# A minibinder along the sheet edge of a STAS domain

The binder covers an exposed strand of a bacterial STAS domain-containing protein, along with the sheet surface on one side of that strand and a cluster of helical residues on the other. Every structure and binding effect described here is computed, and none is measured.

Target sequence: MNLKTKIMALRITEQNGIFFLEGAINVSTTLNFQNHLESILNQKKGLTIDVENVTEIDPSGMQVLRELYSKAQSKKRPFFVVGTGCKEIYDDFLHTCAA

Starting binder, 94 residues: SNPPLSDIELDDLIVKVFEKYLEELVEKYGLGIFIVSAKKDGKTREVVMKAKTDSFEGDYSLEISKDESPEEIEEEIKELVEEVREDIEEAENN

Modelled complex:
Amino acid sequence: MNLKTKIMALRITEQNGIFFLEGAINVSTTLNFQNHLESILNQKKGLTIDVENVTEIDPSGMQVLRELYSKAQSKKRPFFVVGTGCKEIYDDFLHTCAA
Amino acid sequence: SNPPLSDIELDDLIVKVFEKYLEELVEKYGLGIFIVSAKKDGKTREVVMKAKTDSFEGDYSLEISKDESPEEIEEEIKELVEEVREDIEEAENN
Repeated sequence: MNLKTKIMALRITEQNGIFFLEGAINVSTTLNFQNHLESILNQKKGLTIDVENVTEIDPSGMQVLRELYSKAQSKKRPFFVVGTGCKEIYDDFLHTCAA
Repeated sequence: SNPPLSDIELDDLIVKVFEKYLEELVEKYGLGIFIVSAKKDGKTREVVMKAKTDSFEGDYSLEISKDESPEEIEEEIKELVEEVREDIEEAENN
């Protein structure tokens, strides 16, 4: 019975102004972290997240990332995504934003 | 030669240099920016950036190696941001 153990948690730590996400970004994990990350955008010159240790992003998780980007754009602040796999997030944003 | 930057040091440098040179463009043109720094291999990152205003959208890319000095990396990012500036100014002033 090892179903869903990994996807039940999303951990955020900070080093040098970079917020490291570990675990799953999905409907069960993202709401509280969305509120936290939006607060950071309100207080700082930008938001940088590292997705190297993110194991899953479902459509709900991707929507949260788009909402963070939209918020950053409205606040005229850069939104940085780093780590392996971040280009797939960028490509998804290009498809959605261009449409 | 100097030892290569660690992954954390490189990410920190890239973010801080972009923040430094983009600040004026964001304030002056209302520039929306999404920047992604993806590992290409153990020494190289591919940086991709979308820059967007109400009337302009551009896509840019840059390859950064850990074998480059911090000063070389800063100059490359500065040059990329200058390309963004020139493109925005052409679009906004035509």

The binder's first strand runs alongside target residues F79 to G83, joined to them by backbone hydrogen bonds. Its first helix lies over target F80, and its sheet faces the target helix bearing Y90. The candidates form a ranked series, each made from the best design so far and compared with it. Mutated positions always belong to the binder.

## The paired strand and its surroundings

Computationally, the binder carrying S to W at position 37 binds less favorably than the starting design. Binder S37 hydrogen bonds through its backbone to target V81 and G83 and rests against V82. With tryptophan, the binder cannot be placed reliably on the target. The large ring may crowd the strand pairing, and serine stays.

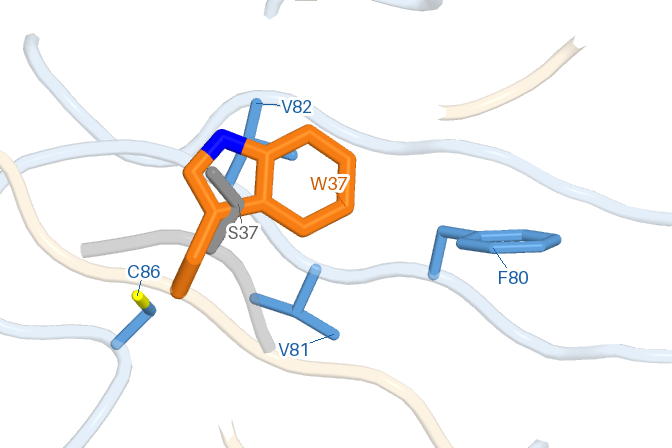
S to W at position 37, with the old side chain in gray, the new one in orange and target F80, V81, V82 and C86 in blue. Each close-up shows one of several predicted models, with close polar atoms joined by dashes; the text follows the consensus of the predictions, so the two can differ.

With K to I at position 52, the predicted association seems to hold. On the binder's second strand, lysine only grazes target Q73 and C97, and isoleucine is similarly peripheral beside Y69 and Q73. A hydrophobic side chain probably has little to bury here, and the mutation is not kept.

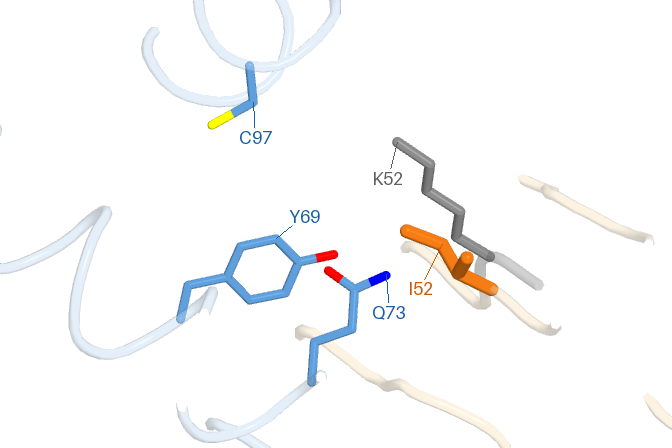
K to I at position 52, with target Y69, Q73 and C97.

Relative to the best design so far, E to Q at position 23 with S to H at position 37 makes the modelled interaction weaker. Binder E23, in the first helix, has no consistent target partner at this stage, whereas S37 is part of the strand pairing. The new complex is too uncertain to interpret. Another ring at position 37 is the likelier cause, though neither mutation is isolated, and both are dropped.

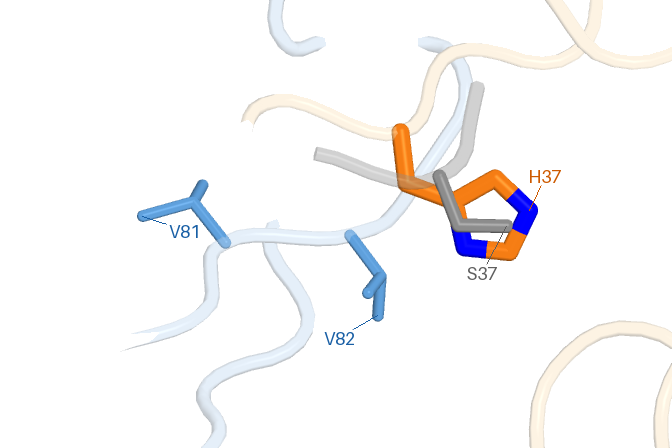
S to H at position 37, with target V81 and V82.

The candidate with S in place of E, that is E to S at position 19, shows essentially unchanged predicted binding. Glutamate leans from the binder helix onto target F80, which serine scarcely reaches. That contact seems dispensable, or is offset by small shifts elsewhere. The starting design remains the reference.

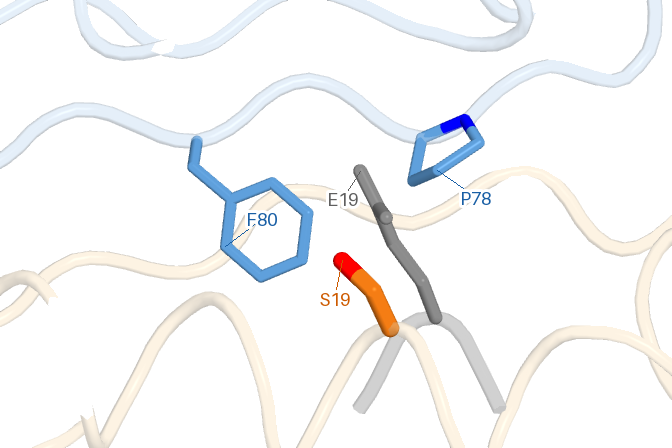
E to S at position 19, with target P78 and F80.

## The aromatic patches on either side of the strand

If F to L at position 34 and K to H at position 50 are applied, binding is predicted to go up. Binder F34 sits among target Y69, F79, V81, Y90 and F93, and leucine keeps the aromatic partners while giving up V81. On the second strand, histidine meets target Y90 and L94 as lysine does. Leucine may fit the cluster more comfortably than a rigid ring, but the credit cannot be divided. Both mutations are carried forward.

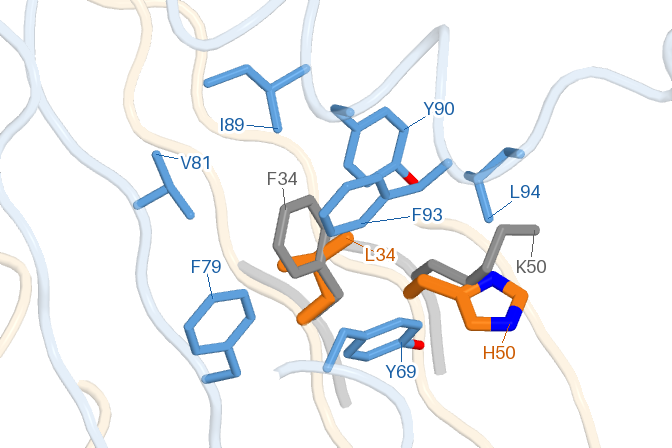
F to L at position 34 and K to H at position 50, with target Y69, F79, V81, Y90, F93 and L94.

In the computation, the binder carrying F to E at position 18 and I to V at position 35 compares unfavorably with the best design so far. Both positions still touch target F80, but the helix now offers that ring a charge and the strand offers less hydrocarbon. Position 35 also loses its backbone hydrogen bond to target F79. Either mutation could be responsible, and neither is kept.

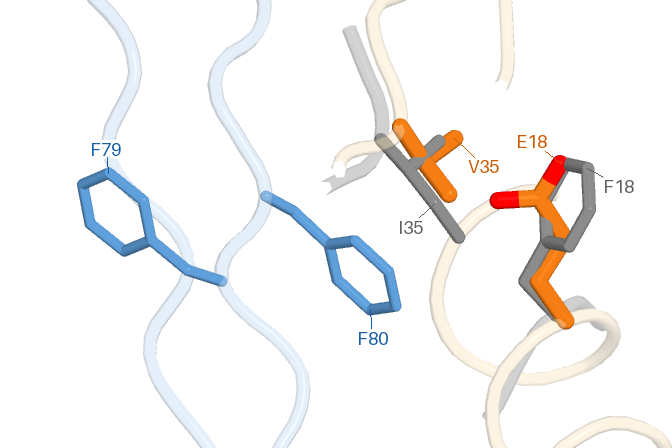
I to V at position 35 and F to E at position 18, with target F79 and F80.

With S to V at position 37, the modelled association appears steady. Valine preserves the backbone bonds to target V81 and G83 and the contact with V82. Elsewhere, binder I8 gains target F20, while binder E46 loses its salt bridge to target K87. A small branched side chain is tolerated without clear benefit, so serine stays.

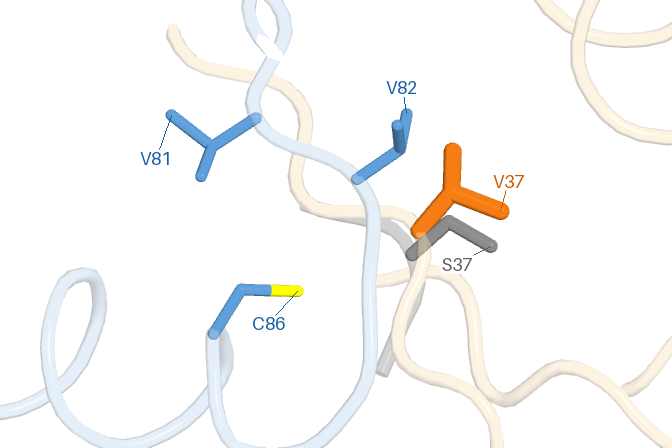
S to V at position 37, with target V81, V82 and C86.

Against the best design so far, L to F at position 34 with V to W at position 36 weakens the predicted interaction. Tryptophan adds target V81 to valine's partners, C86 and Y90. The restored phenylalanine also reaches V81 but loses Y90, and binder E46 and V48 part from target K87. Two large neighboring rings may compete for space, and the pair is set aside.

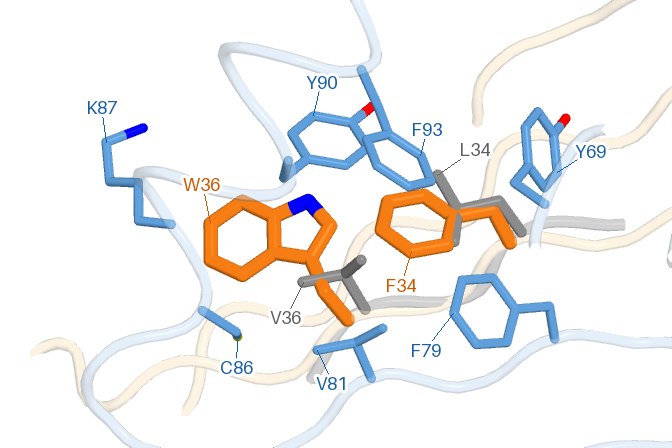
L to F at position 34 and V to W at position 36, with target Y69, F79, V81, C86, K87, Y90 and F93.

## The binder's helix and loops

The candidate with S to N at position 1 shows about the same computed binding. Neither residue makes a lasting target contact from the tip of the chain, which fits the outcome. The mutation is not retained.

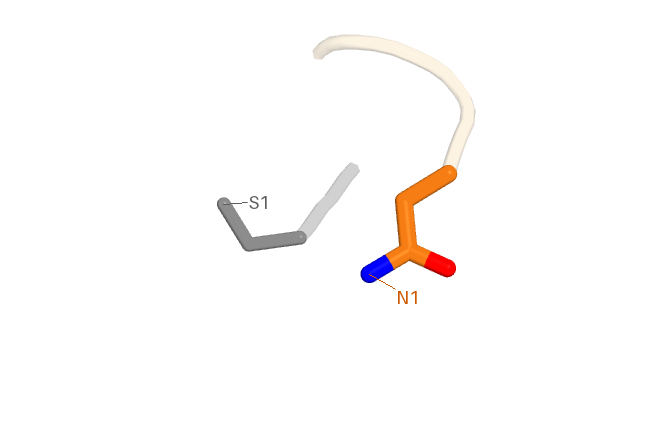
S to N at position 1, with the old binder laid onto the new pose and no target residue near enough to draw.

If V to I at position 15 and L to Q at position 31 are introduced, binding is expected to go down. In the helix, isoleucine keeps target T48 and F80 and adds I18. In the loop, glutamine trades faint contacts with target K76 and R77 for one with Q73, and nearby binder I33 loses target P78. The contacts do not clearly explain the decline, and both mutations are dropped.

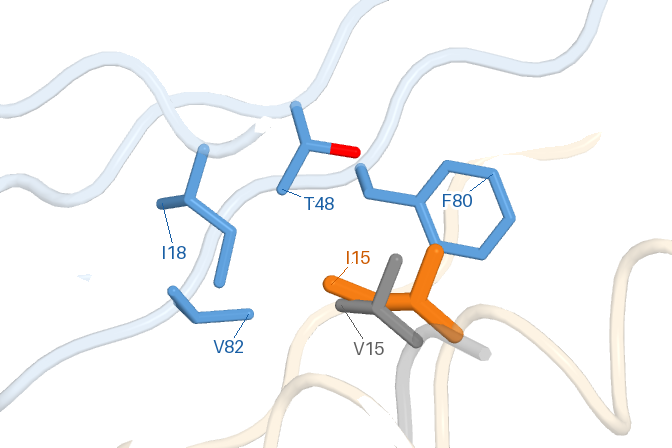
V to I at position 15, with target I18, T48, F80 and V82.

Computationally, the binder carrying K to S at position 16 and L to V at position 31 binds comparably to the best design so far. Binder K16 brushes target N16, and binder L31 brushes target K76 and R77. The shorter replacements give up these marginal contacts at no evident cost, and neither is adopted.

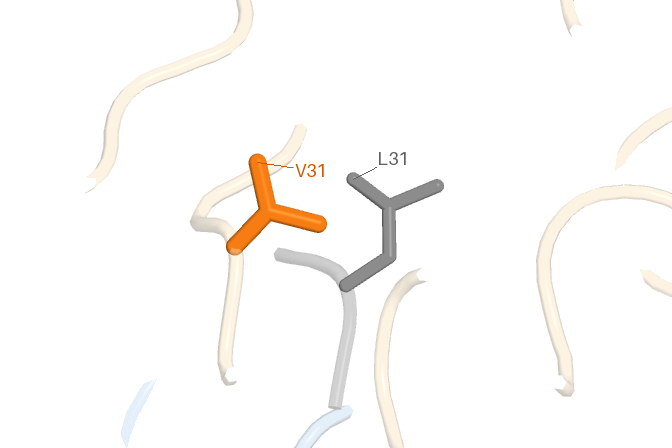
L to V at position 31, with no target residue near enough to draw.

## Side chains along the first strand

With I to Y at position 33 and M to F at position 49, the predicted association seems to deteriorate sharply. Binder I33 lies against target P78 and pairs with the backbone of F79, while binder M49 only skims target Y90. With both rings present, no dependable bound arrangement emerges. Added bulk might disturb the pairing or the binder's own fold, and the pair is discarded.

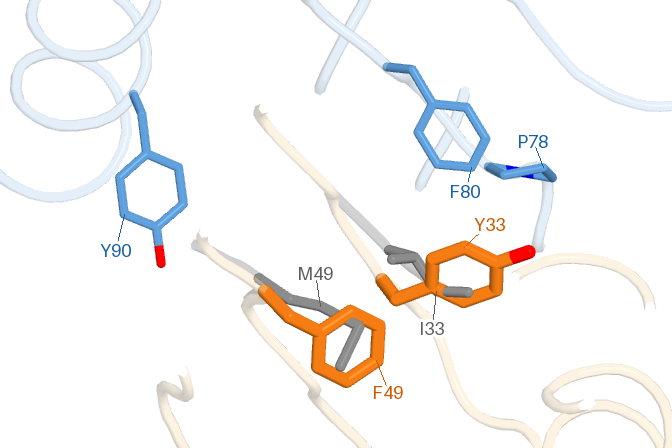
I to Y at position 33 and M to F at position 49, with target P78, F80 and Y90.

Relative to the best design so far, I to S at position 33 with S to I at position 37 makes the modelled interaction much stronger. Serine releases target P78 but keeps the backbone bond to F79. Isoleucine keeps the bonds to target V81 and G83 and may bury more hydrophobic surface against V82. Since valine there gives no gain, the benefit could depend on isoleucine's extra carbon, on serine at position 33, or on both. Both are carried forward.

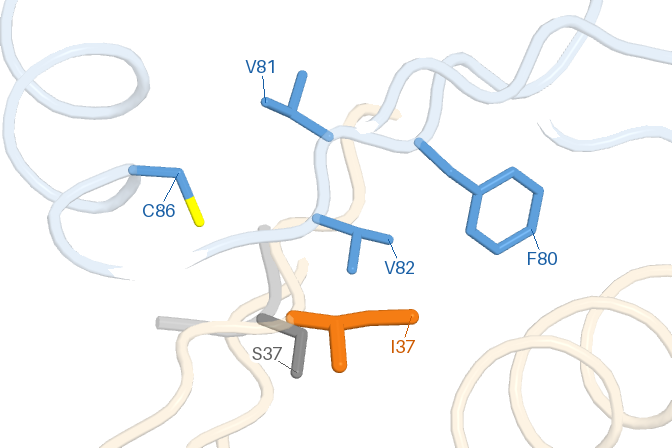
S to I at position 37, with target F80, V81, V82 and C86.

The candidate with L to E at position 34 and A to L at position 38 shows greatly reduced predicted binding. Binder L34 nestles among target Y69, F79, Y90 and F93, and binder A38 touches target K87. The mutant's placement is unreliable. Burying a carboxylate among aromatic rings is plausibly costly, although leucine's bulk at position 38 may contribute. Neither is kept.

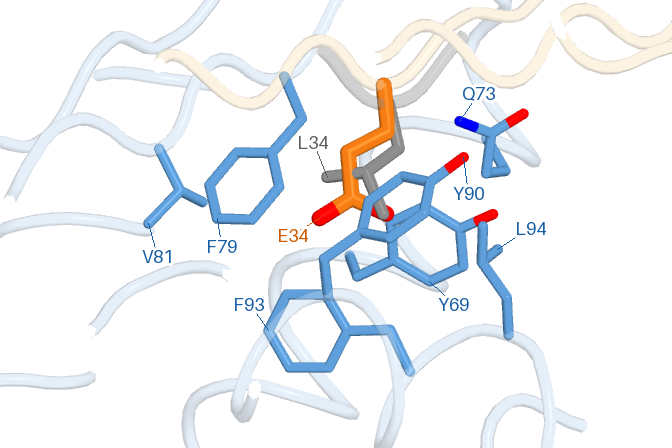
L to E at position 34, with target Y69, F79, V81, Y90, F93 and L94.

If V to R at position 36 is applied, computed binding goes up by a large margin. Valine contacts target V81, C86 and Y90, whereas arginine extends along C86, K87 and Y90. Its long side chain may cover this helix better while leaving the charge exposed to water, and no salt bridge to it appears. Elsewhere, binder L34 gains target L94 and binder E23 gains target K45, though binder E46 loses its salt bridge to target K87. This single mutation is carried forward.

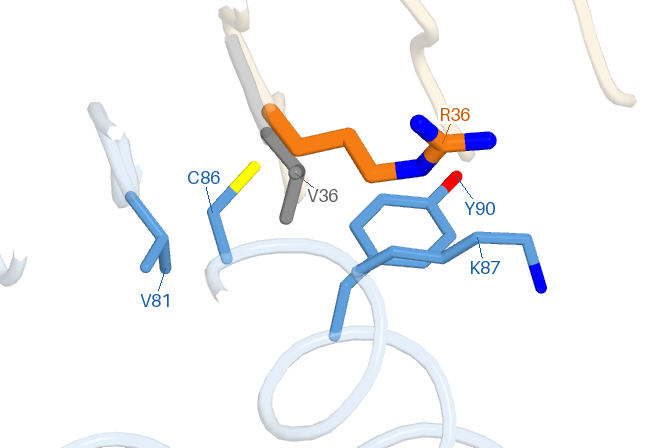
V to R at position 36, with target V81, C86, K87 and Y90.

## The rim and center of the interface

By computation, the binder carrying D to S at position 12 and V to L at position 48 binds about as well as the best design so far. In the helix, serine replaces aspartate's contact with target N16 by a hydrogen bond to its backbone, while binder K16 loses such a bond. On the second strand, leucine meets target Y90 as valine does. The exchanges seem to balance, and neither is retained.

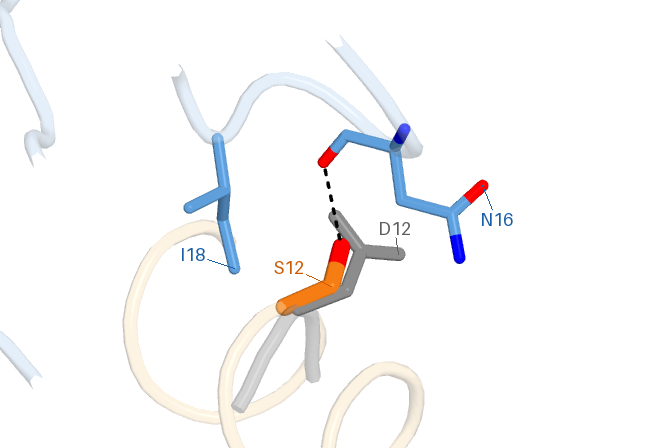
D to S at position 12, with target N16 and I18.

Compared with the best design so far, L to Y at position 22 with I to Q at position 37 makes the predicted interaction much weaker. Tyrosine in the helix settles against target P78, which leucine hardly reaches. Glutamine preserves the backbone bonds to target V81 and G83 and the contact with V82, so the contacts alone do not explain the loss. A polar amide may suit that nonpolar spot poorly, or tyrosine may crowd the helix. Both are dropped.

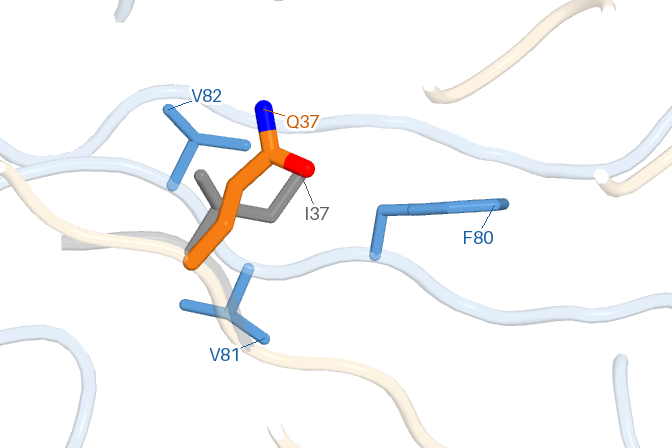
I to Q at position 37, with target F80, V81 and V82.

With L to Y at position 31 and R to K at position 36, the modelled association seems to deteriorate. The loop residue remains at the fringe of target K76. Lysine keeps target C86 and Y90 but loses K87, and binder E23 leaves target K45. Positive charge alone may not reproduce arginine's fit, although the tyrosine cannot be ruled out. Neither is kept.

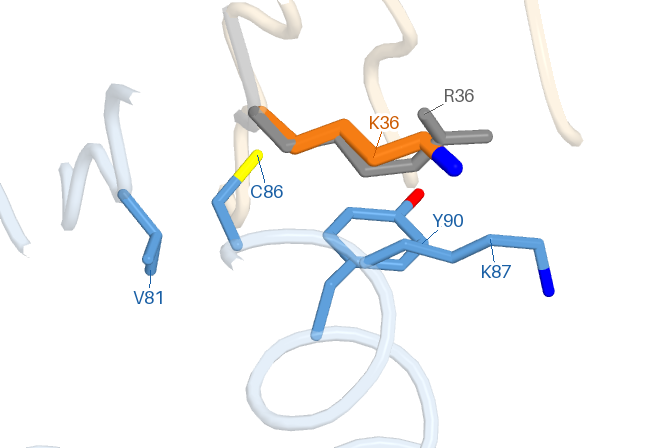
R to K at position 36, with target V81, C86, K87 and Y90.

## The whole interface

The best design overall carries I to S at position 33, F to L at position 34, V to R at position 36, S to I at position 37 and K to H at position 50. Its predicted binding is far better than that of the start, and its interface is modelled with confidence.

Final binder: SNPPLSDIELDDLIVKVFEKYLEELVEKYGLGSLIRIAKKDGKTREVVMHAKTDSFEGDYSLEISKDESPEEIEEEIKELVEEVREDIEEAENN

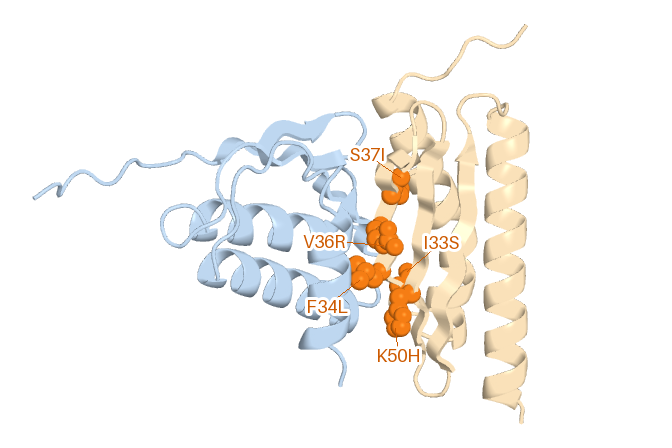
The final complex, with the target in pale blue, the binder in pale orange and side chains that differ from the start as orange spheres.

The predictions favor a binder strand whose backbone, at positions 33, 35 and 37, pairs with target F79, V81 and G83. On one face, they favor leucine at position 34 in the target's aromatic cluster and arginine at position 36 along target C86, K87 and Y90, with binder H50 nearby. On the other, they favor hydrophobic cover for target F80 and V82 from binder V15, F18, I35 and I37, while a small serine suffices at position 33. Only the arginine's benefit is isolated, as the other gains come in pairs.

The predictions disfavor candidates with rings or glutamine at position 37, acidic residues at positions 18 or 34, or aromatic bulk at positions 33 and 36. Apart from tryptophan at position 37, these warnings also rest on paired mutations. Mutations at peripheral positions such as 1, 16 and 52 make little predicted difference.